Side-chain replacements in a minibinder for a Roadblock/LC7 domain

The starting design was a helical minibinder of 64 residues, set against a Roadblock/LC7 domain-containing protein from Nitrosopumilus sp. Every structure and every effect on binding described here came from computational prediction, and none from measurement.

Target sequence: MSEEEHYKLSENIMNLDSGIRFVTIIGNQGQMLYRGKRENIENYLDLYDQKLSAEHVLKSWKIRKEFEDAIGKTKFVMAQYEKIRRYTIPIDENRLLYITTEPNLSNNSFIQNIRDLIETFKKTP

Starting binder sequence: HFPLSWDDFDDMEKALRKAEAKGGDPEILARMRAILDKMEALGPKDADNADFFEFDRLLTEAMR

Co-folded model of the target and the binder:
Amino acid sequence: MSEEEHYKLSENIMNLDSGIRFVTIIGNQGQMLYRGKRENIENYLDLYDQKLSAEHVLKSWKIRKEFEDAIGKTKFVMAQYEKIRRYTIPIDENRLLYITTEPNLSNNSFIQNIRDLIETFKKTP
Amino acid sequence: HFPLSWDDFDDMEKALRKAEAKGGDPEILARMRAILDKMEALGPKDADNADFFEFDRLLTEAMR
Repeated sequence: MSEEEHYKLSENIMNLDSGIRFVTIIGNQGQMLYRGKRENIENYLDLYDQKLSAEHVLKSWKIRKEFEDAIGKTKFVMAQYEKIRRYTIPIDENRLLYITTEPNLSNNSFIQNIRDLIETFKKTP
Repeated sequence: HFPLSWDDFDDMEKALRKAEAKGGDPEILARMRAILDKMEALGPKDADNADFFEFDRLLTEAMR
């Protein structure tokens, strides 16, 4: 997968709302495939802690797949913290979007807009 | 193509120090240090995104 394709997806997502702080794409082995960050924001987690958080997300995602036959595929996960909000959204079988936003982001179409962008990304060669 | 900043380098330094404190493989840590030193010498506008991704990959190995 090209870095340019991930860059375009990340930038389009970043442009959906000024409250989006980070857009990271992680692979199924925990590798960072791309990272977009809004300028002039404070990083609450350093890179070590971000990797611990990403590993937790991946383990959780594997567990959620165990229930797919009964309740369907996981469409997204949202974790609300006091200082940030985090969304985890699947791109495909091998890649997850790991998005960090301001804790009070108010955008009723946010998830659908991201999913629409993902479908456009997957159709672009 | 993604932008880097001095704050990103600070986060990388903190991560390297945490990996050292937790007993990460010294050879991996030395490679991470070399990458970060190179990137800091170039500055965030000139540093190579490929070096950032390699640092991240090595950090994952150091944490295992």

The binder presented its N-terminal loop and its first and third helices. In the loop, F2 lay against the target's strand residues Y34 and R35. The first helix formed salt bridges from D8 to the target's R35 and K37, and from K18 to the target's D46 and D49. On the third helix, F52 and F53 covered the target's M32, D56 paired with its K51, and F55, L59 and M63 met the target helix running from L47 to L52. Each candidate was built on the best design so far, the incumbent, and compared with it.

The first candidate combined K14Q, F52L and D56Q. K14 had touched the target's D46, F52 its M32 and R35, and D56 its M32 and K51. Predicted affinity fell, and the binder could not be placed reliably. A smaller hydrophobic group and a missing salt bridge were both plausible causes.

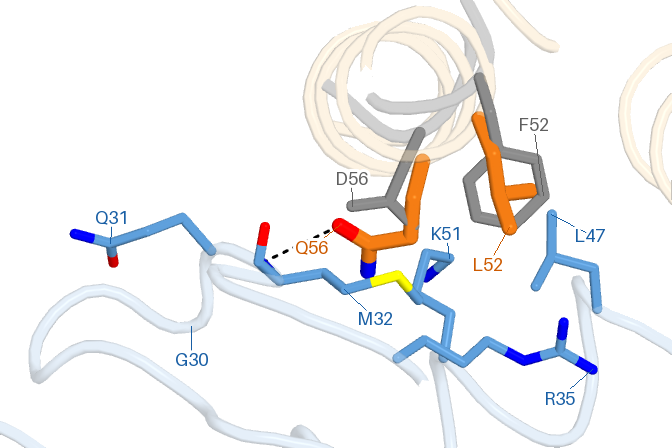
D56Q and F52L near the target's M32, R35 and K51, with old side chains in gray, new ones in orange and target residues in blue. Throughout, dashed lines are the polar contacts of just the one model drawn; the discussion ignores those that don't recur across predictions.

K22E and F52I altered a lysine that grazed the target's Y48 and the ring lying on its M32 and R35. The result was a fall in predicted affinity. E22 still grazed Y48, but I52 left R35 and hardly reached M32, and the binder's F2 picked up new contacts. Isoleucine probably covered too little of the patch, although the replacements were not separated.

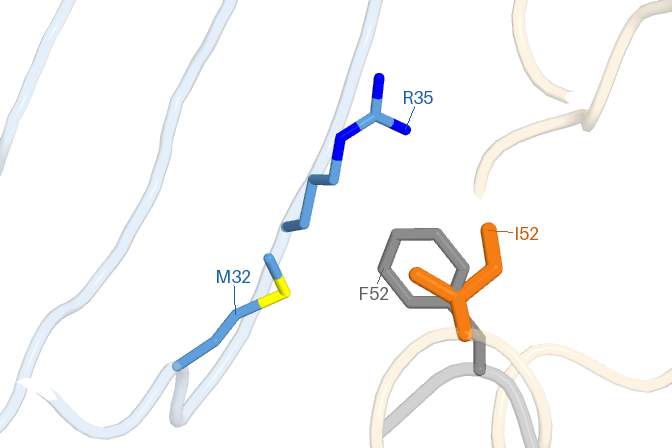
F52I beside the target's M32 and R35.

F2M, F53A and D56A were made together. F2 had rested on the target's Y34 and R35, F53 had spanned its M32 to Y34, and D56 had paired with its K51. Predicted affinity fell steeply, and no dependable binding mode emerged. The alanines removed a ring and a charge from the third helix, which may have left too little to hold it.

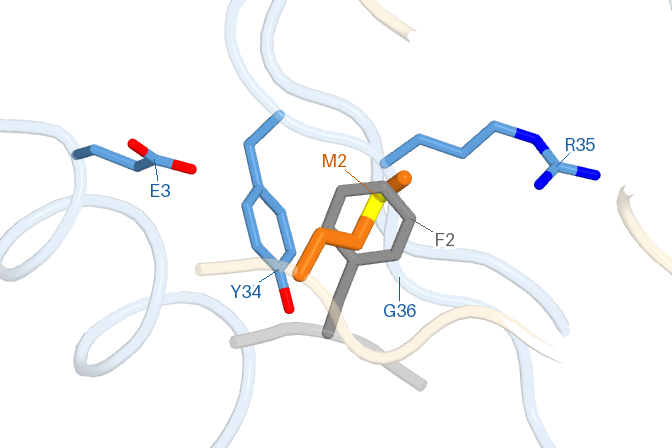
F2M with the target's E3, Y34, R35 and G36.

F2Y added a hydroxyl to the ring against the target's Y34 and R35, while K18E reversed the charge that bridged to its D46 and D49. A large fall in predicted affinity followed, with the binder's position left uncertain. Glutamate facing two aspartates would be expected to repel them, though the tyrosine could also have contributed.

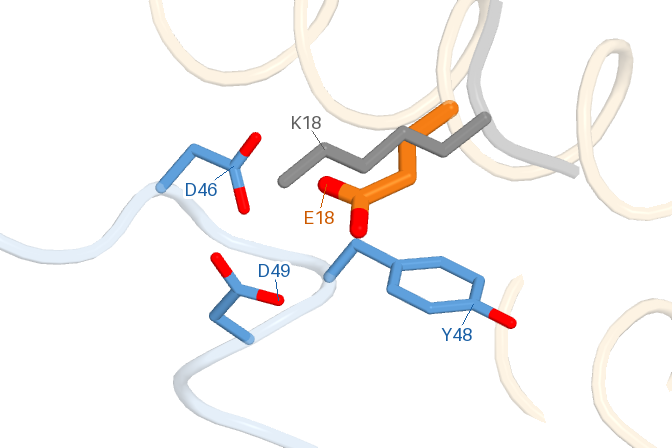
K18E facing the target's D46, Y48 and D49.

F2I alone replaced that same ring on the target's Y34 and R35. Predicted affinity was essentially unchanged. Isoleucine kept the contact with Y34 and gave up R35, suggesting that this position did not need an aromatic side chain.

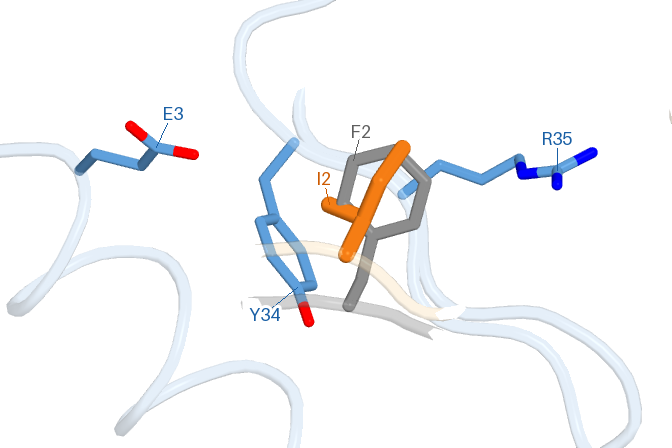
F2I near the target's Y34 and R35.

K14E and K22Q changed two first-helix lysines, one against the target's D46 and the other just within reach of its Y48. Predicted affinity held steady, and the starting design remained the incumbent. Both contacts persisted, even though E14 brought a like charge near D46. Neither lysine had formed a salt bridge, which may explain the tolerance.

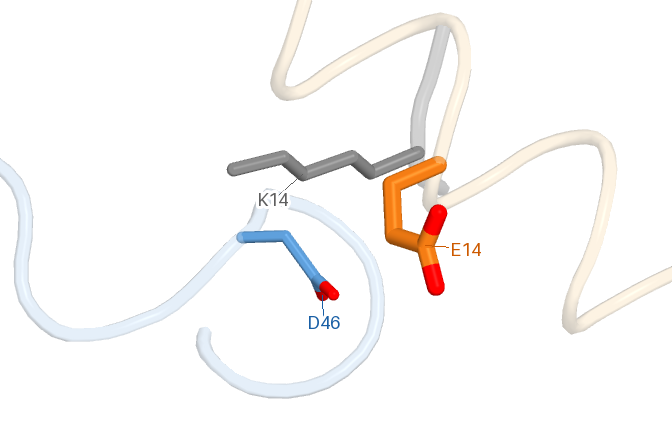
K14E next to the target's D46.

D11N replaced an aspartate that hydrogen-bonded to the target's N43 and lay against its D46. Predicted affinity rose, and this candidate became the incumbent. N11 lost the bond to N43 but stayed against D46. Since asparagine has nearly the shape of aspartate without the charge, the likely benefit was relief of repulsion from the target's carboxylate.

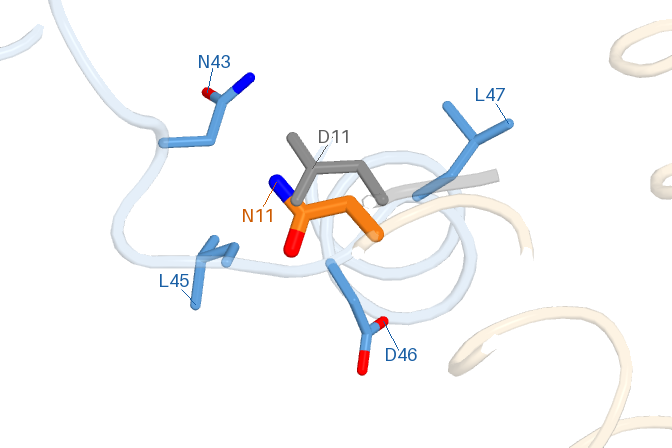
D11N beside the target's N43, L45, D46 and L47.

N11P and F53L acted on that asparagine by the target's D46 and on a ring then touching its M32 and Y34. The pair lowered predicted affinity. P11 contacted N43 and D46 and made a backbone hydrogen bond with the target's L47, but L53 reached only M32, and the binder's S5 lost a bond to the target's K37. Reduced coverage of Y34 or helix strain from proline could have outweighed the new contacts.

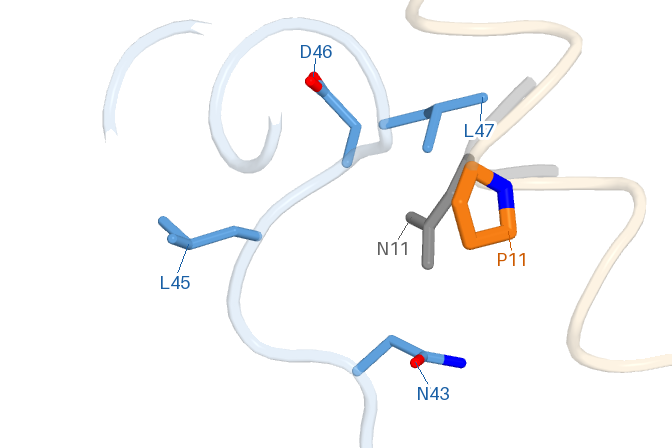
N11P with the target's N43, D46 and L47.

A15N and F52Q put amides in place of a methyl group against the target's L47 and Y48 and the ring on its M32 and R35. Predicted affinity fell sharply, and the complex had no trustworthy arrangement. Both sites offered largely nonpolar contact, where an amide would probably shed water without finding hydrogen bonds in return.

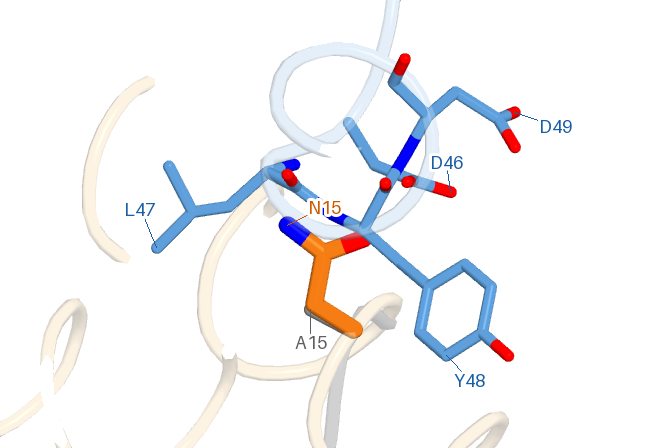
A15N laid onto the incumbent's pose, near the target's L47 and Y48.

F2G removed the ring from the target's Y34 and R35, and T60R replaced a threonine hydrogen-bonded to its K51. With these, predicted affinity rose, and both were carried forward. G2 made a backbone-to-backbone hydrogen bond with R35, while R60 extended to the target's G30 and Q31 and still touched K51. Glycine may have let the loop approach the strand, and arginine reached additional surface, but their shares of the gain were unknown.

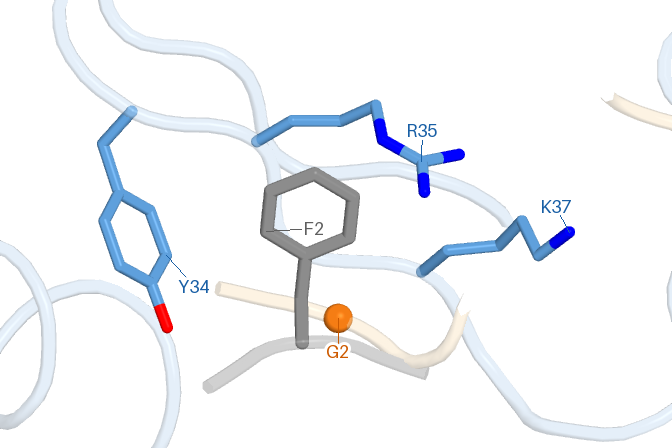
F2G alongside the target's Y34, R35 and K37.

D56Q was then made on its own, at the aspartate that touched the target's M32 and formed a salt bridge with its K51. The fall in predicted affinity was large, and the binder no longer docked convincingly. Glutamine is longer and neutral, so the site apparently depended on a short acid paired with the lysine. This replacement might have sufficed to explain the first candidate's result.

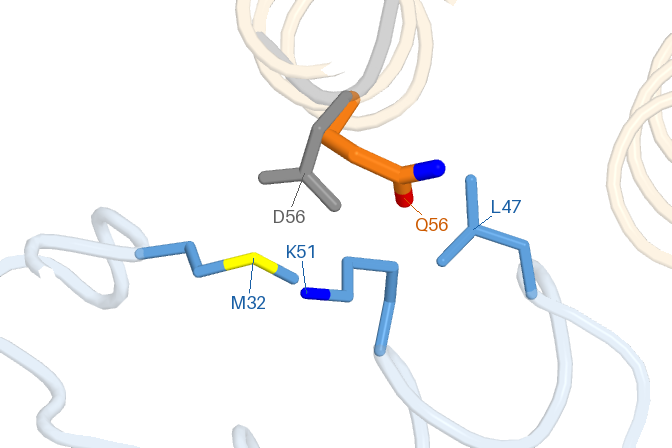
D56Q laid onto the incumbent's pose, with the target's M32, L47 and K51.

G2F and R60T restored the original residues at the backbone bond to the target's R35 and the contact with its G30, Q31 and K51. They came with A15G, at the methyl against its L47 and Y48. Predicted affinity fell. F2 and T60 resumed their old contacts, and G15 only skimmed the target's D46 and Y48. Undoing the earlier gain could account for this, so the cost of losing the methyl remained uncertain.

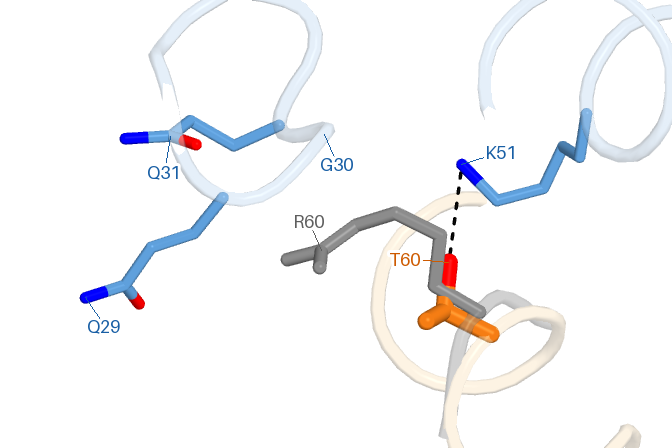
R60T near the target's G30, Q31 and K51.

D8G and R60N replaced the aspartate bridging to the target's R35 and K37 and the arginine lying along its G30, Q31 and K51. Here predicted affinity fell a long way. G8 made no lasting contact, N60 bonded to K51 without reaching the other two, and the binder's D7 lost its contacts with the target's E42 and N43. The vanished salt bridges were a likely cause, perhaps compounded by the shorter reach at position 60.

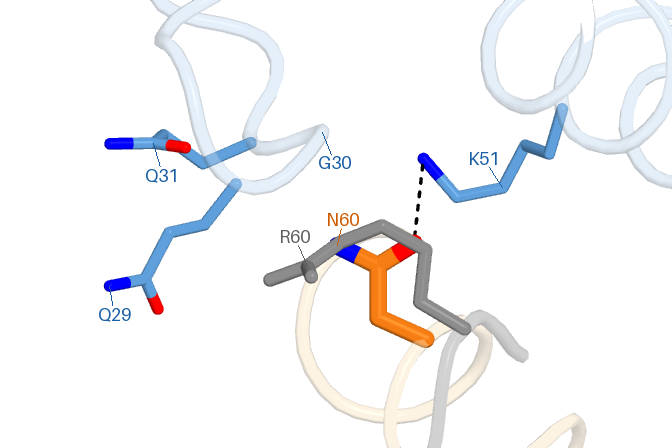
R60N with the target's Q29, G30, Q31 and K51.

L59I changed the leucine seated among the target's L47, Y48 and K51, and R60E changed the neighboring arginine on its G30, Q31 and K51. Together they brought a large fall in predicted affinity. I59 kept the same partners, E60 touched only K51, and the binder's N11 lost a backbone bond to L47. Placing an acid beside the lysine evidently did not compensate for the lost reach, the altered branching at 59, or both.

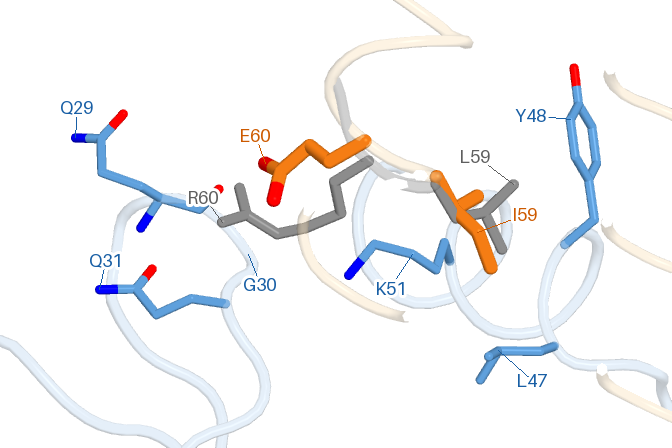
R60E and L59I near the target's Q31, L47, Y48 and K51.

A15G and F52Y took the methyl away from the target's L47 and Y48 and added a hydroxyl to the ring on its M32 and R35. Predicted affinity fell heavily, leaving no well-defined complex. An earlier candidate carrying G15 had stayed docked, which cast suspicion on the hydroxyl, though that candidate also differed at positions 2 and 60.

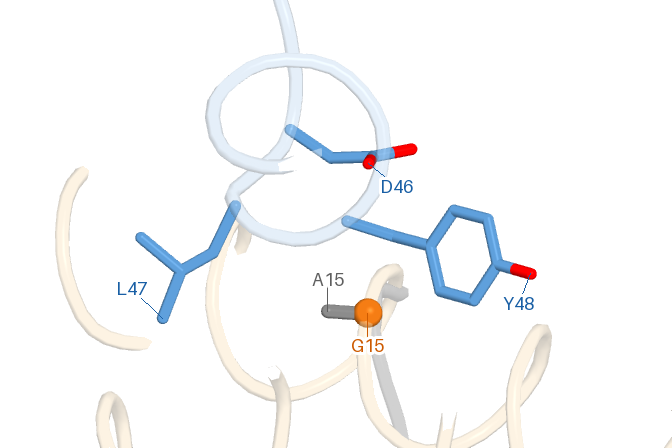
A15G laid onto the incumbent's pose, beside the target's D46, L47 and Y48.

L59V alone shortened the leucine against the target's L47, Y48 and K51. Predicted affinity fell greatly. Valine touched the same residues, so the contacts did not explain the loss. Like isoleucine, it branches at the beta carbon, and may have fitted the site less snugly or suited the helix less well.

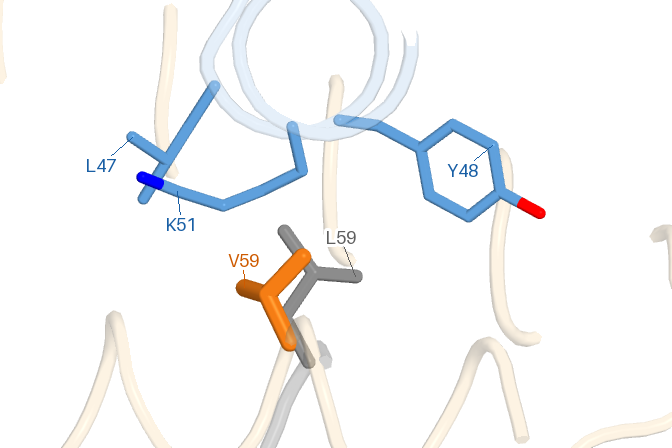
L59V among the target's L47, Y48 and K51.

F52P and D56T replaced the ring on the target's M32 and R35 and the acid paired with its K51. A steep fall in predicted affinity resulted, and the binder's placement became unreliable. Threonine could not form the salt bridge, and proline both removed the aromatic surface and may have distorted the helix.

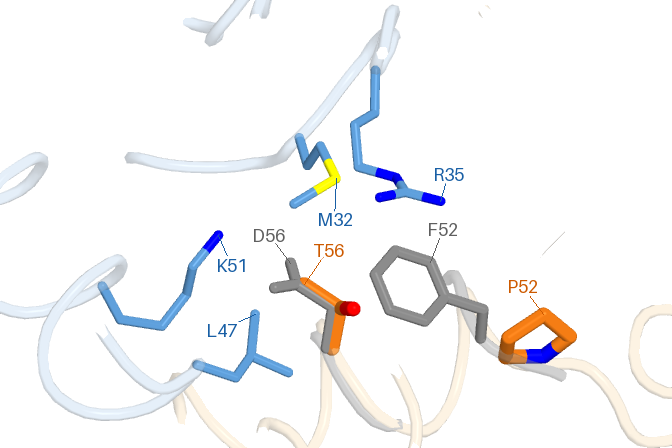
D56T and F52P laid onto the incumbent's pose, with the target's M32, R35 and K51.

H1M, P3R and S5D remodeled the N-terminal loop. H1 had bonded to the target's E3 and touched its Y34, P3 had made a backbone bond to its R35, and S5 had bonded to its K37. Predicted affinity rose, making this candidate the incumbent. M1 lay on Y34 and R35 with a backbone bond to Y34, R3 kept the bond to R35, and both D5 and the binder's D7 formed salt bridges with K37. Closer contact with the strand and better charge pairing probably helped, although no replacement was isolated.

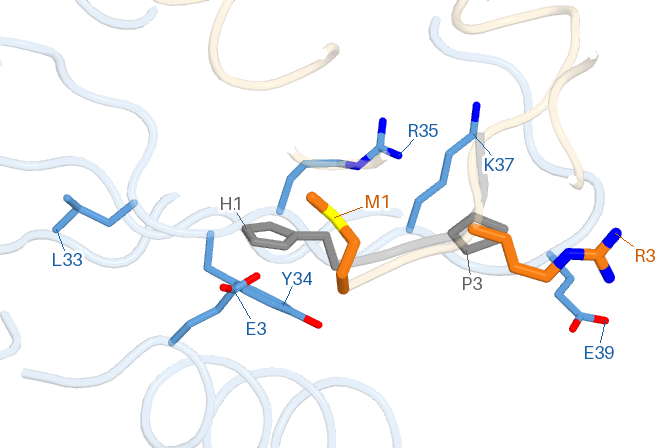
H1M and P3R near the target's E3, Y34, R35 and K37.

That design was the best overall. It carried H1M, F2G, P3R, S5D, D11N and T60R, had a confidently modeled interface, and stood far above the starting design in predicted affinity.

Final binder sequence: MGRLDWDDFDNMEKALRKAEAKGGDPEILARMRAILDKMEALGPKDADNADFFEFDRLLREAMR

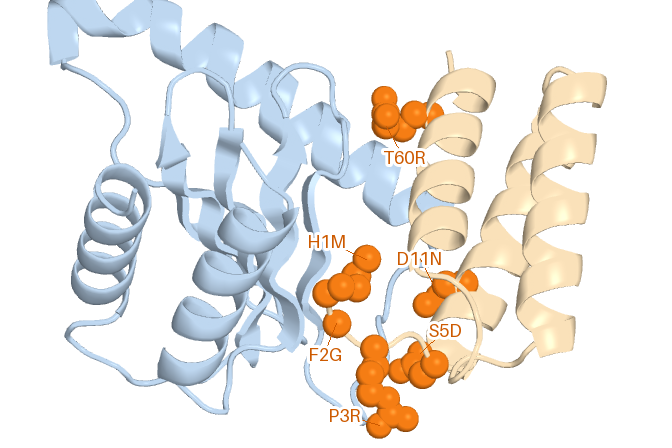
The whole final complex, with the target in pale blue, the binder in pale orange and side chains that differ from the start as orange spheres.

For this target, the predictions favored a third helix with aspartate at 56 facing the target's K51 and leucine at 59 against its L47 and Y48, the two requirements supported by single replacements. They also favored phenylalanines at 52 and 53 over the target's M32, and a long arginine at 60 reaching its G30 and Q31, though that evidence came from combined changes.

Elsewhere, the preferred pattern was acids at binder positions 5, 7 and 8 around the target's R35 and K37, with neutral asparagine at 11, alanine at 15 and lysine at 18 along its D46 to D49. Of these, only the asparagine was tested alone. The N-terminal loop did best lying along the target's strand through backbone hydrogen bonds, with glycine at 2, while positions 14 and 22 tolerated change. The predictions argued against neutralizing D56, putting a beta-branched residue at 59 or an acid at 11, and, less directly, against replacing either third-helix ring at 52 and 53, removing D8 or reversing the charge of K18.